The target is a 4-oxalocrotonate tautomerase-like domain-containing protein from Photorhabdus.

Target sequence: MPIIEYLSLEPAPPEAFLKTICDRIQVILQLAPNHVWSFWHPIDPACFFKPDWETASASAPLVKIRCKSTYSNQAVQDIITCVANGIVEVFGVNRDEIYIVVDRVHPDHLFVRGQLWSQ

The starting binder is a 93-residue minibinder: SYEALFDSSLNKGKYAKIAATLAKVFGDDEEYPKNVLTEMLENIREKGMTVEEALAAFRENLKNDNKIPSDEQIDEIIAAARPVVEGVLAQLN

Predicted structure:
């Protein structure tokens, strides 16, 4: 199960953005409904230091993703690409402004559906 | 789109079976069986997968879900999905 977290100066995501991206990932990974979660984390400007790389604005969210370590590299790349494309479509930002990192969750380090996940 | 082909007289009984089989594990949802089958068909027609490769990918996706079906449930789901995928591909040829 992927969990997507967005860090942004914007106080809230655009309407339907979180659900739209989660629904696309659900389709790509053939997951049961509501099995992709996401969270928006507004960052106080006083606590934020992310200079522009190019001419891009700092409005693009920074993305952190957690997913099971049993997903293939291709599946992880498909998740990353889906999120990146969604950010471009909805925020209208340059693709060069987008930063996405994936951390993998190992067996026995996840509690879900009332139990420890083991491979 | 493939959705109209799931409702065809040749496929709708097969579609009802995979929809019921998925519902036993994951609960009722009108869109979920359509999404699963559509993704398989797109992988076959647009990405050049064989039917066996698309079904194997679906098996791996079921194992990675939050609710992991038993091996018996997974086998039942895959067996129910195959006739719909094959039936739709036959109509497209």
């Amino acid at each position: 199960m992927p969990i997507i977290e967005y860090l942004s100066l914007e106080p809230a995501p655009p309407e339907a953005f979180l659900k739209t991206i989660c629904d696309r990932i659900q389709v790509i990974l053939q997951l049961a409904p509501n099995h992709v979660w996401s969270f928006w984390h507004p960052i106080d400007p006083a606590c934020f230091f992310k200079p522009d790389w190019e001419t891009a604005s700092a409005s693009a969210p920074l993305v952190k993703i957690r997913c099971k370590s049993t997903y293939s590299n291709q599946a992880v790349q498909d998740i990353i690409t889906c999120v990146a494309n969604g950010i471009v479509e909805v925020f209208g930002v340059n693709r060069d402004e987008i930063y996405i990192v994936v951390d993998r969750v190992h067996p026995d380090h996840l509690f879900v559906r009332g139990q420890l996940w083991s491979q | 789109s493939y959705e109209a082909l799931f409702d065809s007289s040749l496929n709708k009984g097969k579609y009802a079976k995979i929809a019921a089989t998925l519902a036993k594990v994951f609960g009722d949802d009108e869109e979920y069986p359509k999404n699963v089958l559509t993704e398989m068909l797109e992988n076959i027609r647009e990405k050049g997968m064989t039917v066996e490769e698309a079904l194997a990918a679906f098996r791996e996706n079921l194992k990675n879900d939050n609710k992991i079906p038993s091996d018996e449930q997974i086998d039942e789901i895959i067996a129910a999905a195959r006739p719909v995928v094959e039936g739709v591909l036959a109509q497209l040829n």

The target site comprises helical residues Q26 to L29, the following loop through H35, strand residue K68, and further loop residues including M1, T70, Y71, V112 and R113. All structures and outcomes here are computed predictions, not laboratory measurements. Each design is compared with the parent sequence, meaning the best so far.

Problem: What happens to binding when the binder carries N61M?

Solution: Predicted binding deteriorates sharply. In binder helix 4, N61 hydrogen-bonds to target Q30 and the backbone of L29. Methionine cannot replace those amide bonds, which may explain why the variant has no reliable placement.

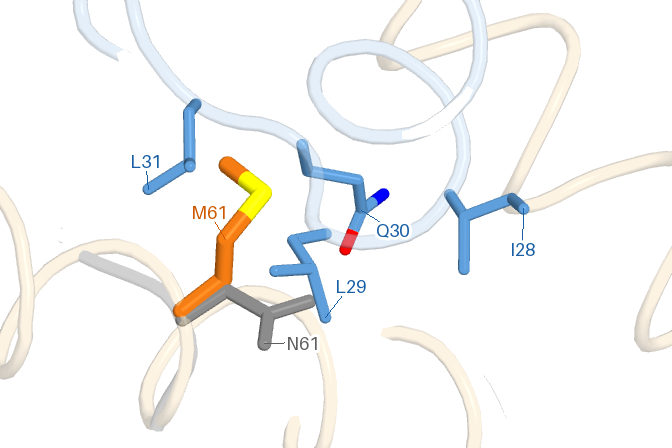
N61M overlaid on the parent's pose, with the old side chain gray, the new one orange and target I28 to L31 blue. In every panel, a dashed line is a polar contact in that particular model; some don't hold up in repeat predictions, and the text doesn't count them.

Problem: Is the N66L design a stronger or weaker binder than the parent sequence?

Solution: A much weaker one, by prediction. Binder loop residue N66 rests against target M1, H35 and V112. With leucine, no dependable complex emerges, suggesting that this spot needs a polar group.

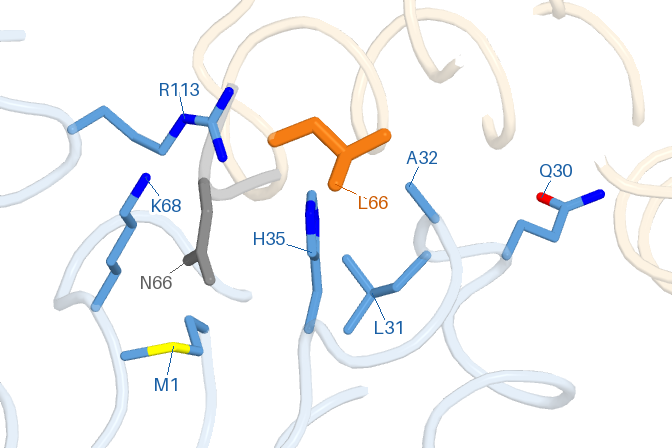
N66L overlaid on the parent's pose, near target M1, H35, K68 and R113.

Problem: Does N64L reduce affinity for the target?

Solution: Yes, computed affinity falls greatly. At the end of binder helix 4, N64 hydrogen-bonds to target T70 and touches Y71, while its backbone bonds to K68. Leucine leaves the docking uncertain, plausibly because the T70 bond is forfeited.

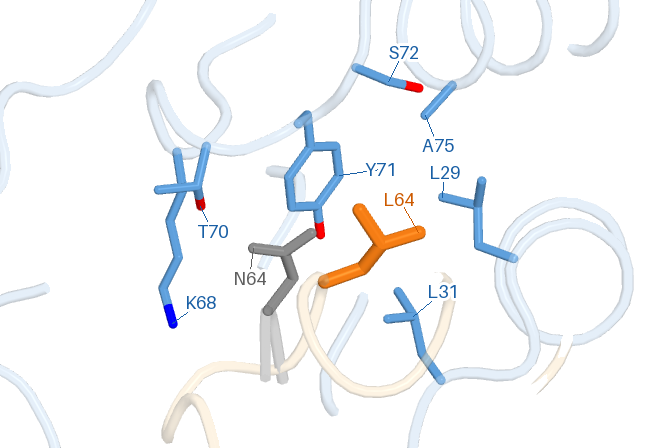
N64L beside target K68, T70 and Y71.

Problem: How does binding respond to D29F?

Solution: It probably deteriorates severely. Binder loop residue D29 lies against target P33, and the variant finds no convincing fit. Aromatic rings often stack well on proline, but this loop may need a smaller or more polar residue.

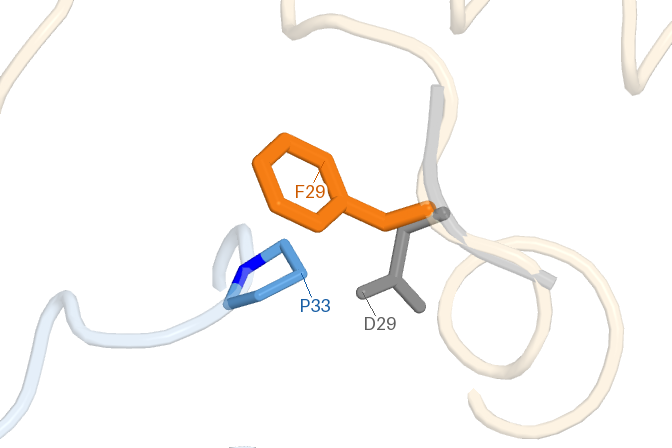
D29F overlaid on the parent's pose, beside target P33.

Problem: Which describes F58I, a stronger binder or a weaker one?

Solution: A far weaker one is predicted. F58, in binder helix 4, leans on target Q30, whereas the variant cannot be placed with certainty. Isoleucine branches next to the backbone, a shape that may fit this helical position poorly.

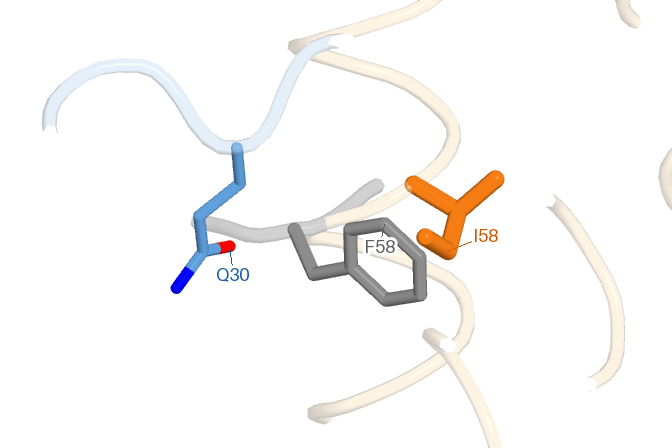
F58I beside target Q30.

Problem: Does N66D lower affinity?

Solution: No, it greatly raises predicted affinity. This binder loop position keeps its contacts with target M1 and V112, adding a hydrogen bond to the M1 backbone and a salt bridge to K68. Placing a negative charge beside that lysine, with little change in size, apparently outweighs lost packing against target H35 and T70. This design becomes the parent sequence.

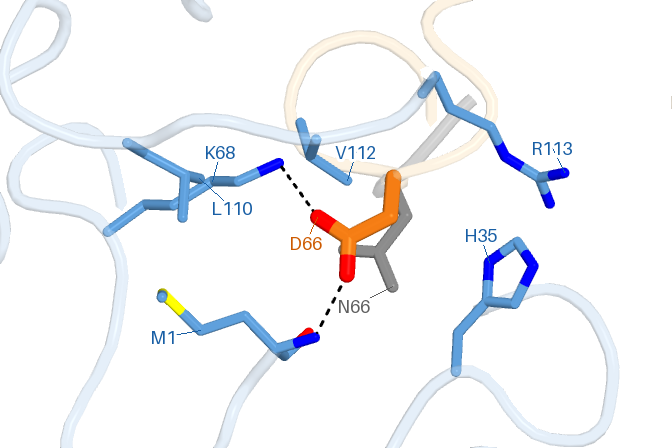
N66D among target M1, H35, K68 and V112.

Problem: What happens to binding with D65L?

Solution: It probably deteriorates. Binder loop residue D65 hydrogen-bonds to target H35 and the backbone of A32. Leucine instead nestles against both, still touches L31, and bonds through its backbone to target K68 and W117. These contacts seem not to repay the loss of aspartate's hydrogen bonds.

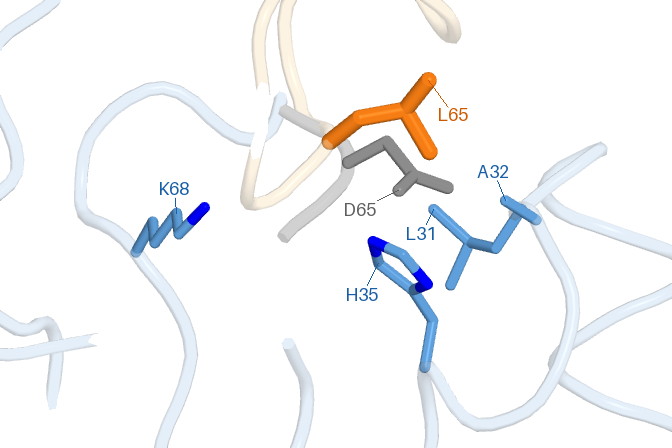
D65L with target L31, A32, H35 and K68.

Problem: Does F58L make a stronger binder or a weaker one?

Solution: A stronger one, as modelled. Leucine preserves the contact with target Q30. Binder E39 gains packing against target V27, and binder N64 against T70, while binder V36 and N61 lose some against Q30. Leucine branches farther out than isoleucine and favors helices, which may explain their different results, although their parent sequences also differ. F58L is carried forward.

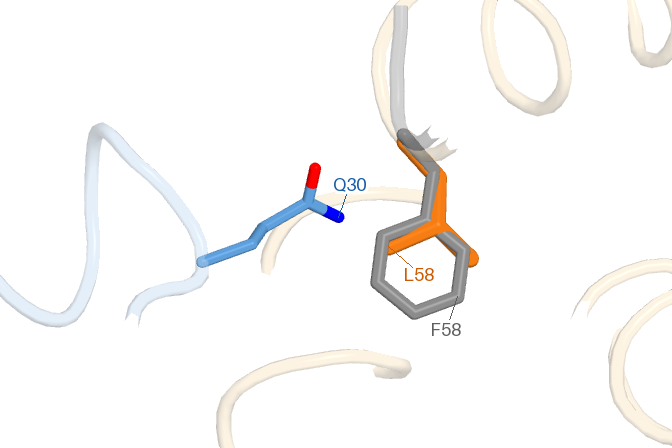
F58L beside target Q30.

Problem: Does E39Q reduce affinity?

Solution: No, expected affinity stays about the same. E39, in binder helix 3, touches target V27, I28 and Q30, and glutamine retains the latter two. The charge therefore seems dispensable. The parent sequence keeps E39.

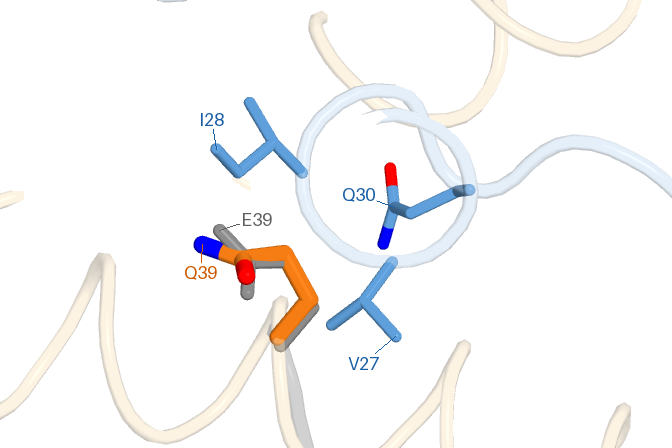
E39Q with target V27, I28 and Q30.

Problem: What does A57Q do to binding?

Solution: Predicted binding improves. Alanine and glutamine alike only graze target Q30 from binder helix 4, and binder E39 loses its contact with target V27. The contacts do not explain the gain. A57Q joins the parent sequence.

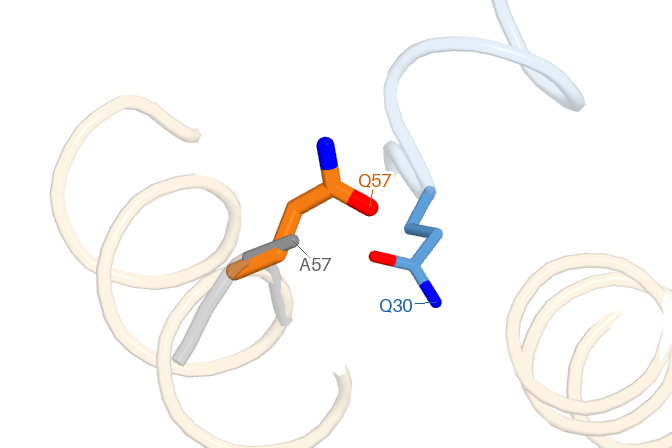
A57Q near target Q30.

Problem: Is the Y32V design stronger or weaker than the parent sequence?

Solution: Its computed binding is much weaker. From binder helix 3, Y32 spans target L31, A32 and P33, but valine reaches only P33. Binder D66 and K67 also trade packing against target M1 and R113 for H35. Valine is presumably too small to cover the loop as the ring does.

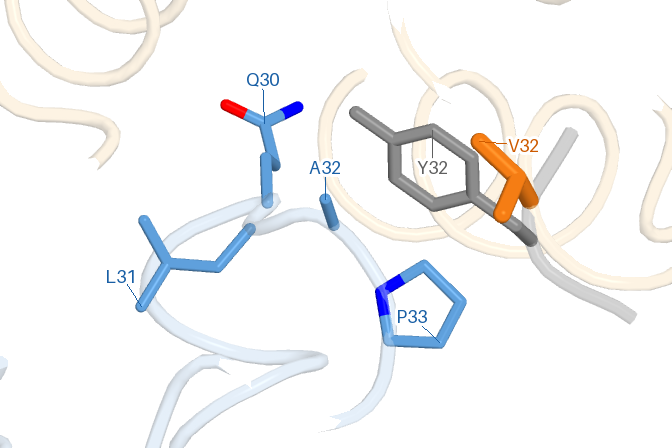
Y32V facing target Q30 to P33.

Problem: Does I18F cost any affinity?

Solution: No, predicted affinity is essentially level. Neither side chain makes lasting contact with the target from binder helix 2. Elsewhere, binder Y32 gains a hydrogen bond to the target's Q30 backbone, while binder D66 loses packing against M1. The mutation is not kept.

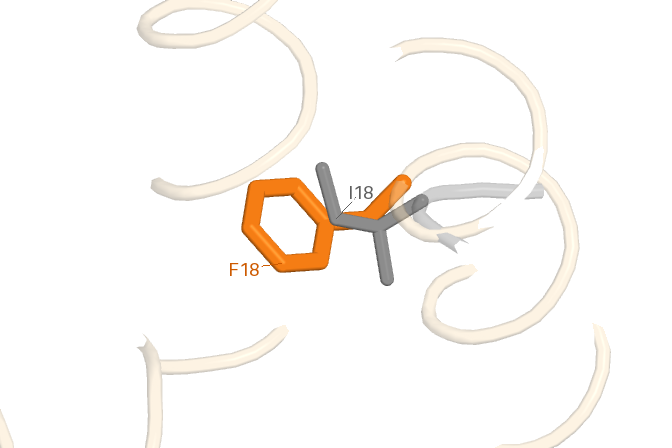
I18F, with no target residue near enough to draw.

Problem: What happens to binding when the binder carries N61D?

Solution: It probably deteriorates drastically. Binder N61 bonds to target Q30 and the L29 backbone, and aspartate yields no trustworthy arrangement. It matches asparagine's size but, like methionine, lacks a side-chain hydrogen-bond donor, suggesting that donation matters here.

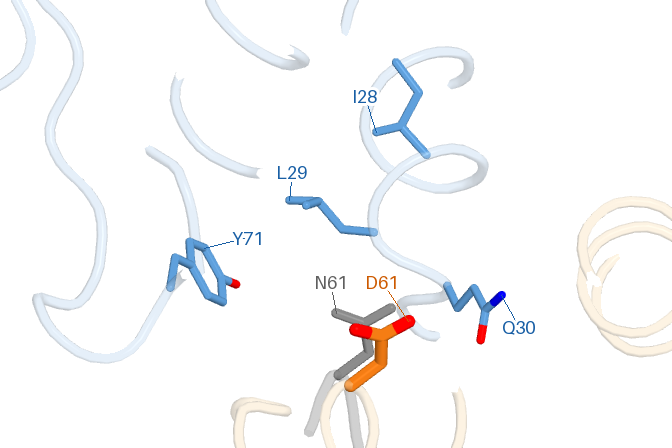
N61D near target L29, Q30 and Y71.

Problem: Which describes V36Q, a stronger binder or a weaker one?

Solution: A much weaker one is expected. V36, in binder helix 3, hydrogen-bonds through its backbone to target Q30. The variant's position on the target is unresolved, perhaps because a longer, polar side chain disrupts that close approach.

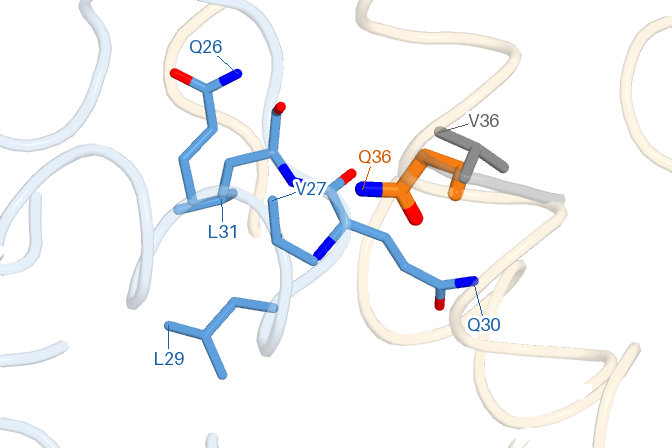
V36Q overlaid on the parent's pose, near target V27, L29 and Q30.

Problem: Does K67P reduce affinity?

Solution: Yes, modelled affinity drops steeply. Binder loop residue K67 lies against target R113 and bonds to it through the backbone, despite their like charges. Proline removes the repulsion and keeps contact, but that bond disappears, as do the contacts of binder D66 with M1 and binder I68 with R113. Its rigid ring and missing backbone NH may distort the loop.

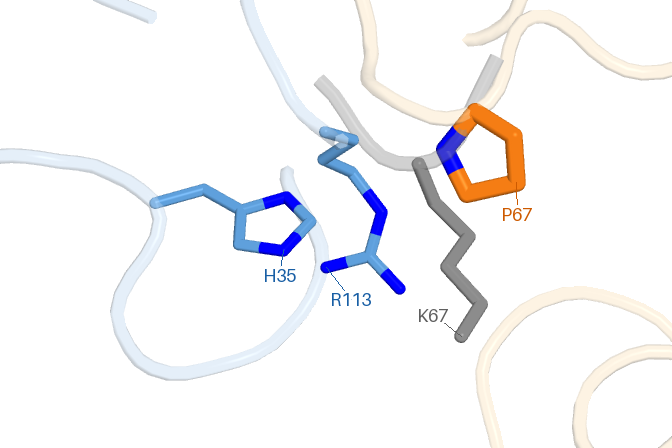
K67P beside target H35 and R113.

Problem: How does binding respond to N35F?

Solution: Predicted binding worsens greatly. N35, in binder helix 3, sits against target V27, and phenylalanine gives no well-defined complex. Although valine is a hydrophobic neighbor, there may be too little room for a ring.

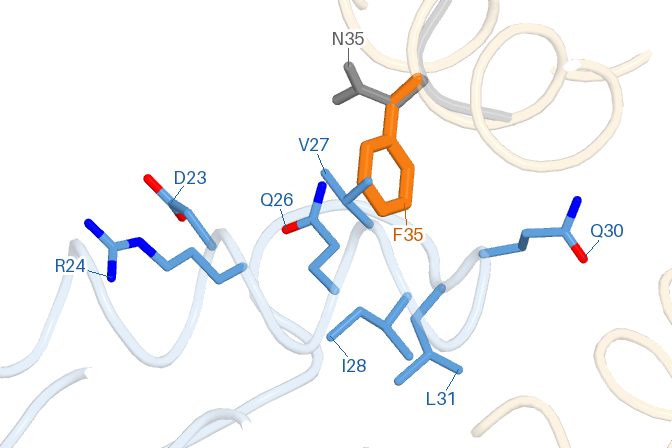
N35F overlaid on the parent's pose, near target Q26, V27 and I28.

The best design combines A57Q, F58L and N66D, ranks far above the start and has a confidently predicted interface: SYEALFDSSLNKGKYAKIAATLAKVFGDDEEYPKNVLTEMLENIREKGMTVEEALAQLRENLKNDDKIPSDEQIDEIIAAARPVVEGVLAQLN

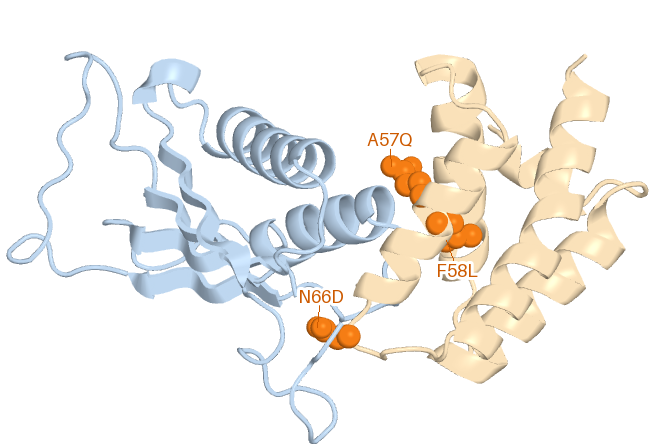
The final complex, with the target pale blue, the binder pale orange and the A57Q, F58L and N66D side chains as orange spheres.

The predictions favor a binder with short, polar side chains at its main hydrogen-bonding positions: N61 for target L29 and Q30, N64 for T70, D65 for A32 and H35, and an acidic D66 for M1 and K68. They also favor the binder's broad Y32 ring across target L31 to P33, leucine at 58 against Q30 and, for unclear reasons, glutamine at 57. Binder positions 18 and 39 tolerate the replacements tried.

The same predictions argue against hydrophobic replacements at those polar positions, an acid at 61, isoleucine at 58, a small residue at 32, proline at 67, and bulkier side chains at 29, 35 or 36.